Antibody Fv designs against a Bacteroidota DUF2147 domain-containing protein

The starting design is an antibody Fv that sits across the strands of its target, a DUF2147 domain-containing protein from Bacteroidota, with its light chain reaching onto neighboring loops. All structures and binding outcomes here come from computation, and none has been measured. Residues are numbered sequentially along each chain, not by an antibody scheme.

Target: MKKLFLAIFISGFSFQAIASFTDTLLTGTWKGTSICQIKSSPCHDEISVCHISKTDKEGIYRLIMNKMVNGVEEDMGVLDFTYDAVAGTLSYKDETHNAEWKFSIKGKTMDGTAIVKGQLYRIIKLTKEK

Starting design: VH: QVQLQESGPGLVAPSQSLSITCTVSGFSLSRATVNWVRQPPGKGLEWLGMILFGGTTSYNSALKSRLSISKDNSKSQVFLKMNSLHTDDTARYYCARQFFIPIDYWGQGTTVTVSS VL: DIVLTQSPASLSASVGETVTITCRASGNVYDDLAWYQQKQGKSPQLLVYYAEILEDGVPSRFSGSGSGTQYSLKINSLQPDDFGSYYCQHRRQNRYTFGGGTKLEIK

Structure prediction before any mutation:
């Protein structure tokens, strides 16, 4: 009874529930700050808006990473991020420019970094709005 | 090795339409934005428009009524169409990849001459 | 929309000299400014992005700087291969704008 119940529950419900929970957790609009870490740079603190949607590939999420300029979102670009369910992270690395974005997700908060050419460029803190 | 290559008609008559194809390799159009830029002879660079990887387009406001950008992700091709050509549309036309925000890789360009 | 005004429109300099090209924006462009080099008969090439970060393979004698509405590209120890045109560029609301260009001629 325990063995049969556990096997049926794990194979059928647990995997579907985990995938649905992850999609529900991540998809939506996340807003917060991106704080410059380079002092002698024209880099400045920004209000960040990130729109996350699922893709047809498990563990791959589409991120639209925008910033607010005079109350209006400025569309930057769209990137696909890899979600690591064990680490609880979303990450993207651009090998061409040695740039890396990495976010740690904890409930409705997302803490991350942008690293460009191996240097910490920004610390990013987002909260899910919906 | 990211590459973009433009292919166009060369010579086109005024009032007709221009069609240019950009073929890309070394990256996926399903994950990248492509821009179109032109340069008239002896002049500077003029941005024409872009297509986001999801298919949304944005155009130079002065040219918007004459421009159409589309793509076929499976063929790795981006298409530029410009209607109602004038002789001052004579230029070298580039397609270029967008790295997050800046444009990083450019095609070699194709020259289009609009002549009556 | 942001207008980018480059100066000078052209300049001549000798090999080994240091030159500065400026780009003035009609409004604050923050770090969203790039510089391109175009050698005669060639496609533009990205030199600098985020106002001051060099593209891979660009010699360290190039540097970008500035903030707000005032940006500069500095070229130390000019080489013969540096002649050509230079453009600044900004992106806002999925629209790109280029400066008018600066033609650099080597004496």
């Amino acid at each position: 009874m325990k063995k049969l119940f556990l096997a049926i529950f794990i194979s059928g419900f647990s995997f579907q529930a985990i995938a649905s929970f992850t999609d529900t957790l991540l998809t939506g609009t996340w807003k917060g700050t991106s704080i410059c870490q380079i002092k002698s740079s024209p880099c400045h603190d920004e209000i960040s808006v990130c729109h996350i949607s699922k893709t047809d590939k498990e563990g791959i999420y589409r991120l639209i990473m925008n910033k607010m300029v005079n109350g209006v979102e400025e569309d930057m670009g769209v990137l696909d991020f890899t979600y690591d369910a064990v680490a609880g992270t979303l990450s993207y690395k651009d090998e061409t420019h040695n740039a890396e974005w990495k976010f740690s997700i904890k409930g409705k908060t997302m803490d991350g970094t942008a690293i460009v050419k191996g240097q910490l460029y920004r610390i990013i803190k987002l909260t899910k709005e919906k | 090795q990211v590459q973009l290559q433009e292919s166009g008609p060369g010579l086109v008559a005024p009032s007709q339409s221009l069609s240019i194809t950009c073929t890309v390799s070394g990256f996926s159009l399903s994950r990248a934005t492509v821009n179109w830029v032109r340069q008239p002879p002896g002049k500077g660079l003029e941005w024409l428009g872009m297509i986001l990887f999801g298919g949304t387009t944005s155009y130079n406001s002065a040219l918007k009524s004459r421009l159409s950008i589309s793509k076929d992700n499976s063929k790795s091709q981006v298409f530029l169409k410009m209607n109602s050509l004038h002789t001052d549309d004579t230029a070298r036309y580039y397609c270029a990849r967008q790295f997050f925000i800046p444009i990083d890789y450019w095609g070699q360009g194709t020259t289009v001459t609009v002549s009556s | 929309d942001i207008v980018l005004t480059q100066s000078p429109a052209s300049l001549s300099a000798s090999v080994g000299e240091t030159v500065t090209i400026t780009c003035r924006a009609s409004g604050n462009v923050y770090d969203d400014l790039a510089w391109y080099q175009q050698k005669q008969g060639k496609s533009p090439q990205l030199l600098v992005y985020y106002a001051e970060i060099l593209e891979d393979g660009v010699p360290s004698r190039f540097s970008g700087s500035g903030s707000g509405t005032q940006y500069s590209l500095k070229i130390n120890s000019l080489q013969p291969d540096d002649f050509g045109s230079y453009y600044c560029q900004h992106r806002r609301q999925n629209r790109y704008t280029f400066g008018g260009g600066t033609k650099l001629e080597i004496k």

Heavy-chain Phe100, in CDR-H3, lies against the target's Met65, Met76, Leu79 and Trp101. The light chain covers the target loop around Pro42 and the region around Tyr121. Salt bridges join heavy-chain Arg31 to target Asp80, and light-chain Asp31, Asp32 and Asp56 to target Arg122, Lys67 and Lys117, respectively.

Design 1. With light-chain D32N, predicted binding is much weaker. Asp32, in CDR-L1, forms a salt bridge with target Lys67, whereas the variant has no reliable pose from which to read contacts. Asparagine keeps the size of aspartate but drops its charge, so the charge is probably what matters. The starting design remains the current lead.

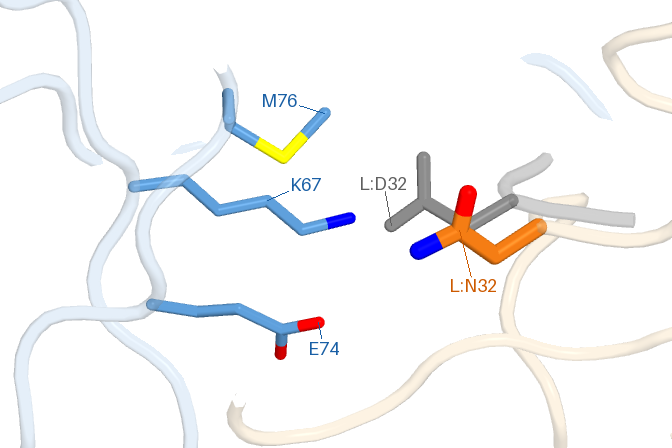
Light-chain D32N beside target Lys67, Glu74 and Met76, with the old side chain in gray, the new one in orange and target residues in blue. These views use one predicted model apiece and draw its polar contacts as dashes; a bond that most other predictions lack is treated as absent in the text.

Design 2. Light-chain Y30Q and R91N together are predicted to diminish binding sharply, and neither is kept. In the current lead, Tyr30 rests against target His44, and Arg91 hydrogen-bonds to the backbone of target Asp75. The variant cannot be placed with confidence. Losing the aromatic ring or the long reach of arginine could each be costly, and this design does not separate them.

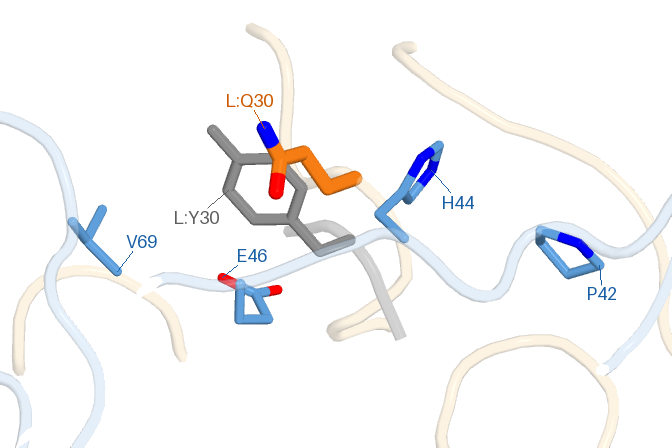
Light-chain Y30Q with target Pro42, His44, Glu46 and Val69.

Design 3. Heavy-chain R31I with light-chain R92Y is predicted to improve binding. In CDR-H1, Ile31 gives up the salt bridge to target Asp80 and packs against target Arg62 and Val78. In CDR-L3, Arg92 only grazes target Val69 and Glu74, while Tyr92 lies against Val69 and hydrogen-bonds to target Asn70. Both add nonpolar contact with a valine, which may explain the gain, though neither can be credited alone. This design becomes the current lead.

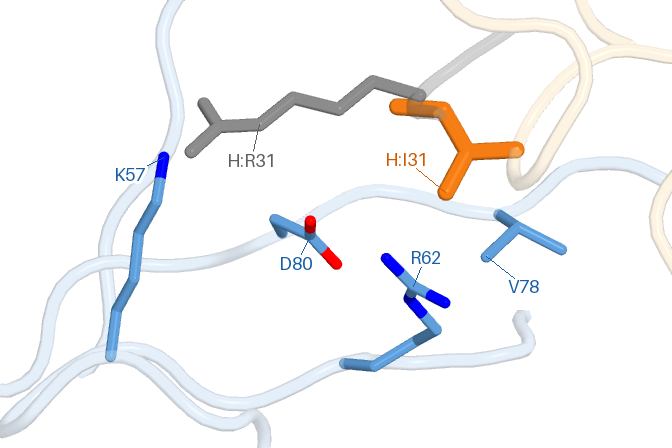
Heavy-chain R31I with target Lys57, Arg62, Val78 and Asp80.

Design 4. Computed binding goes down steeply with light-chain A51Y, which is dropped. Ala51, in CDR-L2, makes light contact with target Pro42, and the tyrosine variant finds no dependable pose. A likely reading is that the target loop passes too close to leave room for a ring.

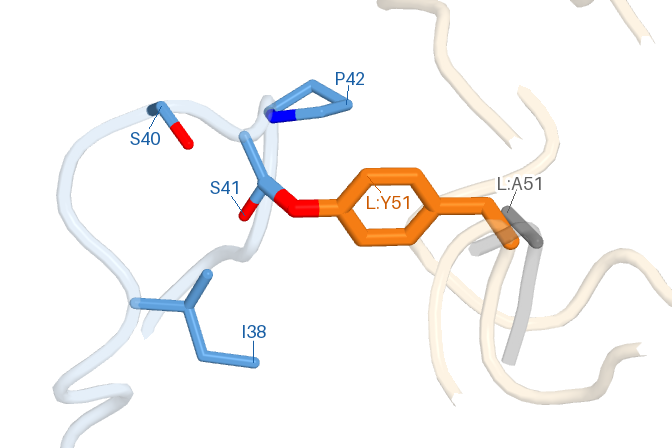
Light-chain A51Y with target Ile38, Ser40, Ser41 and Pro42.

Design 5. Light-chain E55R is expected to hurt binding badly, so Glu55 stays. The glutamate hydrogen-bonds to His97, in a target helix, and with arginine the placement of the Fv becomes uncertain. A longer, positively charged side chain that cannot accept a hydrogen bond may be a poor partner for this histidine.

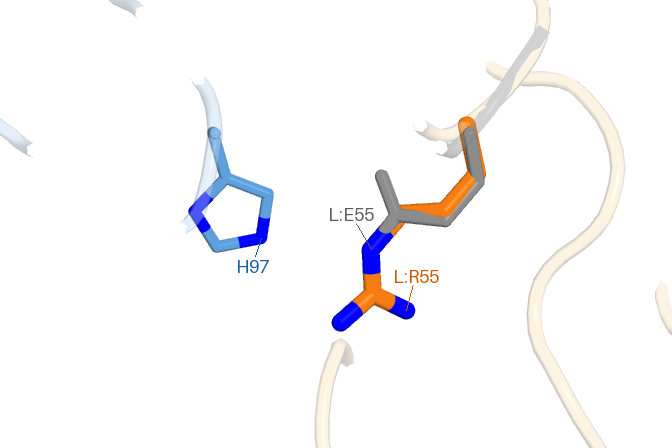
Light-chain E55R, overlaid on the earlier design's pose, with target His97.

Design 6. Combining light-chain D31F and E55Y makes predicted binding far weaker. Asp31 packs against target Pro42 and Cys43, hydrogen-bonds to Tyr121 and pairs with Arg122, while Glu55 engages target His97. No trustworthy pose emerges when both acids become bulky aromatics. Either substitution could be responsible, and both are discarded.

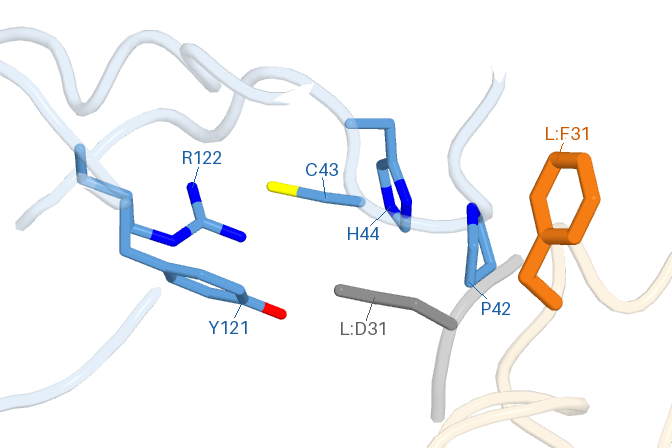
Light-chain D31F with target Pro42, Cys43, His44, Tyr121 and Arg122.

Design 7. On its own, light-chain D31T is predicted to impair binding. Threonine still touches target Pro42 and gains a hydrogen bond to His44, but loses aspartate's contacts with Cys43, Tyr121 and Arg122. Light-chain Tyr50 also comes away from target Tyr121. The new bonding apparently does not make up for these losses, and the current lead stands.

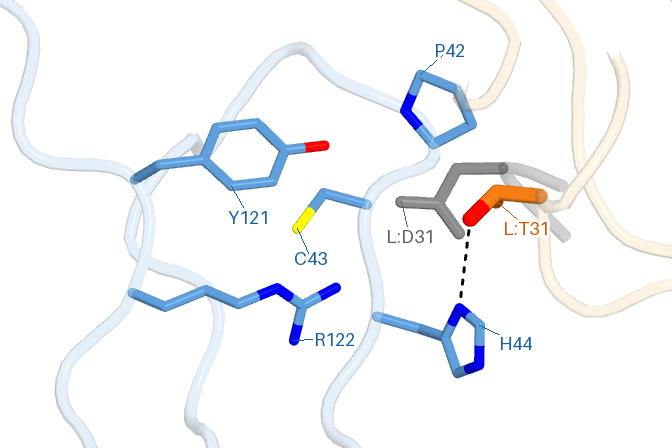
Light-chain D31T with target Pro42, Cys43, His44, Tyr121 and Arg122.

Design 8. With light-chain D31N, computed binding goes down, and Asp31 is retained. Asparagine preserves the packing on target Pro42 and Cys43, yet makes neither the hydrogen bond to Tyr121 nor the salt bridge to Arg122. Since the shape hardly changes, this points to the carboxylate as the useful feature.

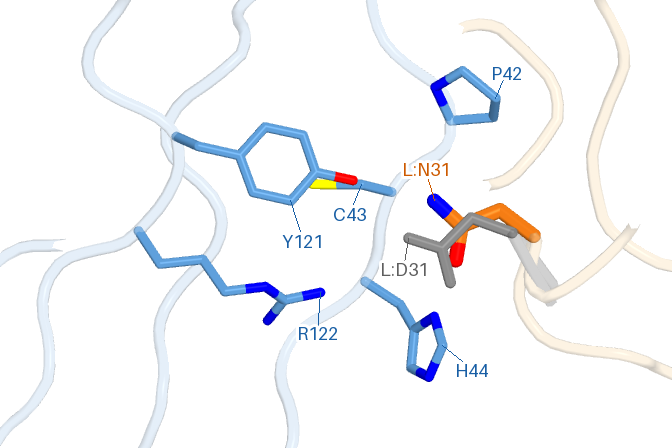
Light-chain D31N with target Pro42, Cys43, His44, Tyr121 and Arg122.

Design 9. Heavy-chain Q98S leaves predicted binding essentially unchanged and is not adopted. Gln98, in CDR-H3, only brushes target Met76, and serine makes no lasting contact. Elsewhere, light-chain Tyr71 gains contact with target Pro42, and light-chain Glu55 loses its hydrogen bond to target His97. That bond therefore seems dispensable here, which suggests that the result of design 5 owes more to introducing arginine than to breaking the bond.

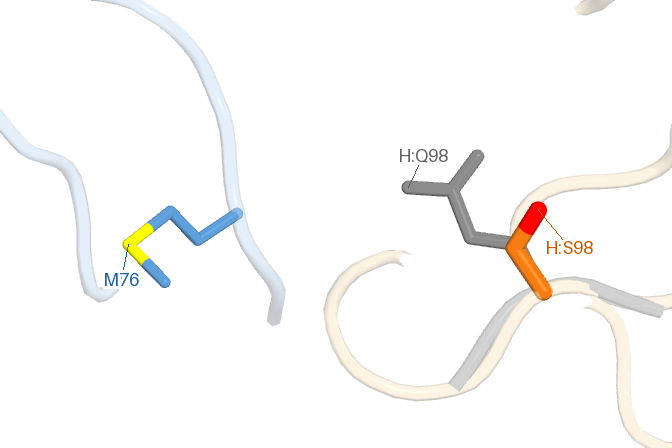
Heavy-chain Q98S with target Met76.

Design 10. Light-chain D31M is predicted to diminish binding greatly and is set aside. Of aspartate's target partners, methionine keeps only Pro42, and light-chain Tyr50 again loses target Tyr121. Every replacement at this position removes the carboxylate. Methionine may fare worse than threonine or asparagine because it also puts a longer, nonpolar chain into a polar site.

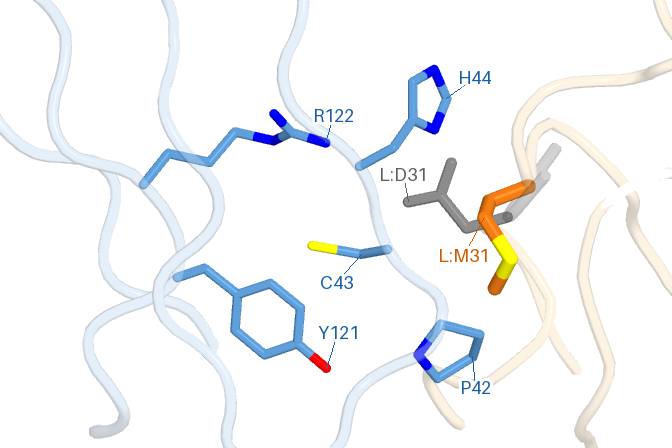
Light-chain D31M with target Pro42, Cys43, His44, Tyr121 and Arg122.

Design 11. Light-chain E52T is expected to help binding, and the variant takes over as the current lead. Glu52, in CDR-L2, packs against target Ser41 and hydrogen-bonds to it, whereas threonine just skims target Ser40 and Pro42. The contacts do not explain the gain. One possibility is that a short, neutral side chain is easier to accommodate beside this loop.

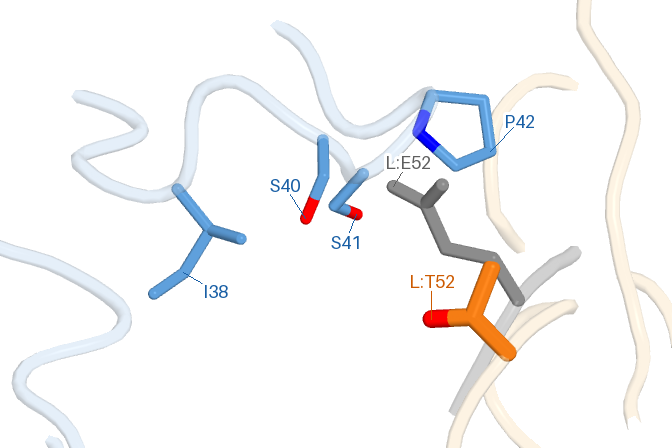
Light-chain E52T with target Ile38, Ser40, Ser41 and Pro42.

Design 12. Predicted binding is stronger with heavy-chain F100W, which is carried forward. Tryptophan keeps phenylalanine's contacts with target Leu79 and Trp101, trades Met65, Met76 and Gly77 for His97, Ala99 and Val116, and adds a hydrogen bond to Asp94. Heavy-chain Ile101 shifts from target Met76 to His97, while heavy-chain Asp104 and light-chain Tyr49 lose their hydrogen bonds to that histidine. The indole probably suits this site because it offers both a broad nonpolar face and an NH donor.

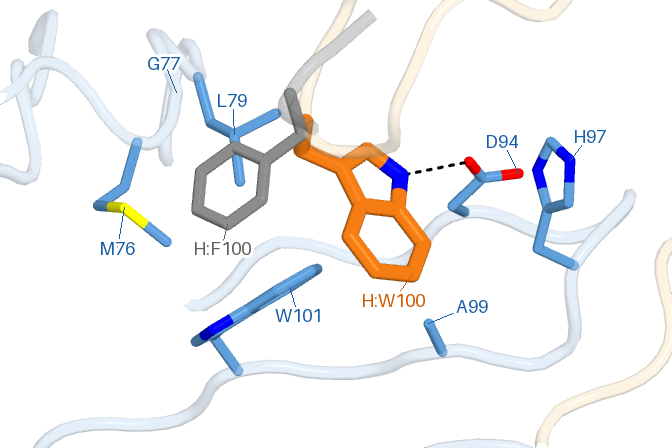
Heavy-chain F100W with target Met76, Gly77, Leu79, Asp94, His97, Ala99 and Trp101.

Design 13. When light-chain D56L and N94L are made together, computed binding goes down a long way, and neither is kept. In the current lead, Asp56 has only glancing contact with target Thr96 and Lys117, as does Asn94 with target Glu74 and Asp75. The variant has no well-defined pose, and such slight contacts do not account for so large a loss. Leucine may be ill-suited to one or both of these polar surroundings.

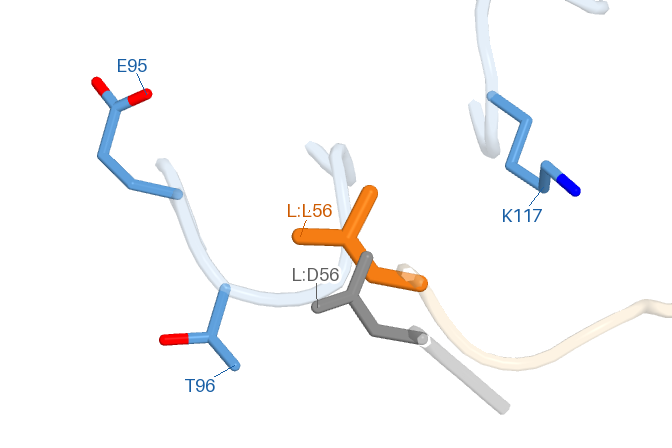
Light-chain D56L with target Glu95, Thr96 and Lys117.

Design 14. Heavy-chain I31V and L52H together leave computed binding about level, so the current lead holds. The smaller Val31 keeps target Val78 but loses Arg62. In CDR-H2, His52 packs against target Asp75 as leucine does and adds a hydrogen bond to it. The two effects may cancel, or both may be small.

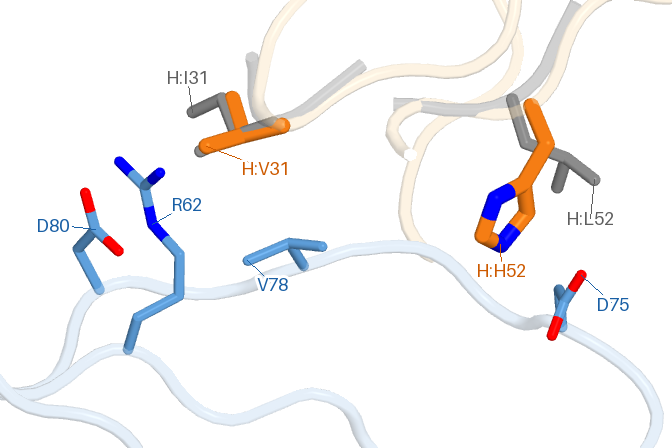
Heavy-chain I31V and L52H with target Arg62, Asp75, Val78 and Asp80.

The best overall is design 12, which carries heavy-chain R31I and F100W and light-chain E52T and R92Y. Its predicted binding is far stronger than that of the starting design, and its interface is modelled with confidence.

Final design: VH: QVQLQESGPGLVAPSQSLSITCTVSGFSLSIATVNWVRQPPGKGLEWLGMILFGGTTSYNSALKSRLSISKDNSKSQVFLKMNSLHTDDTARYYCARQFWIPIDYWGQGTTVTVSS VL: DIVLTQSPASLSASVGETVTITCRASGNVYDDLAWYQQKQGKSPQLLVYYATILEDGVPSRFSGSGSGTQYSLKINSLQPDDFGSYYCQHRYQNRYTFGGGTKLEIK

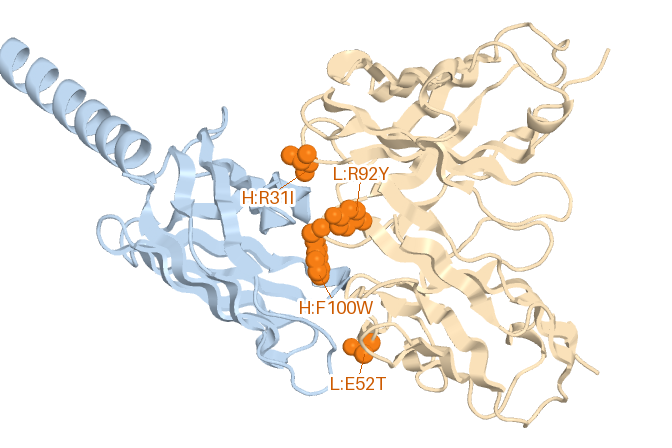
The whole final complex, with the target in pale blue, the binder in pale orange and side chains that differ from the start as orange spheres.

Against this target, the predictions favor tryptophan at heavy-chain position 100, covering target Leu79 and Trp101 and bonding to Asp94. They also favor aspartate at light-chain position 32, paired with target Lys67, and at light-chain position 31. The latter keeps its hydrogen bond to target Tyr121 in the final model, although its salt bridge to Arg122 no longer appears. Beside the target's Pro42 loop, small side chains do best: alanine at light-chain position 51 and threonine at 52. Heavy-chain Ile31 on target Val78 and light-chain Tyr92 on target Val69 are favored as a pair.

The predictions argue against neutralizing either CDR-L1 aspartate, placing a large ring at light-chain position 51, or putting arginine at light-chain position 55. Light-chain Tyr30 and Arg91, and likewise Asp56 and Asn94, are safest left in place, since replacing each pair is predicted to be very costly.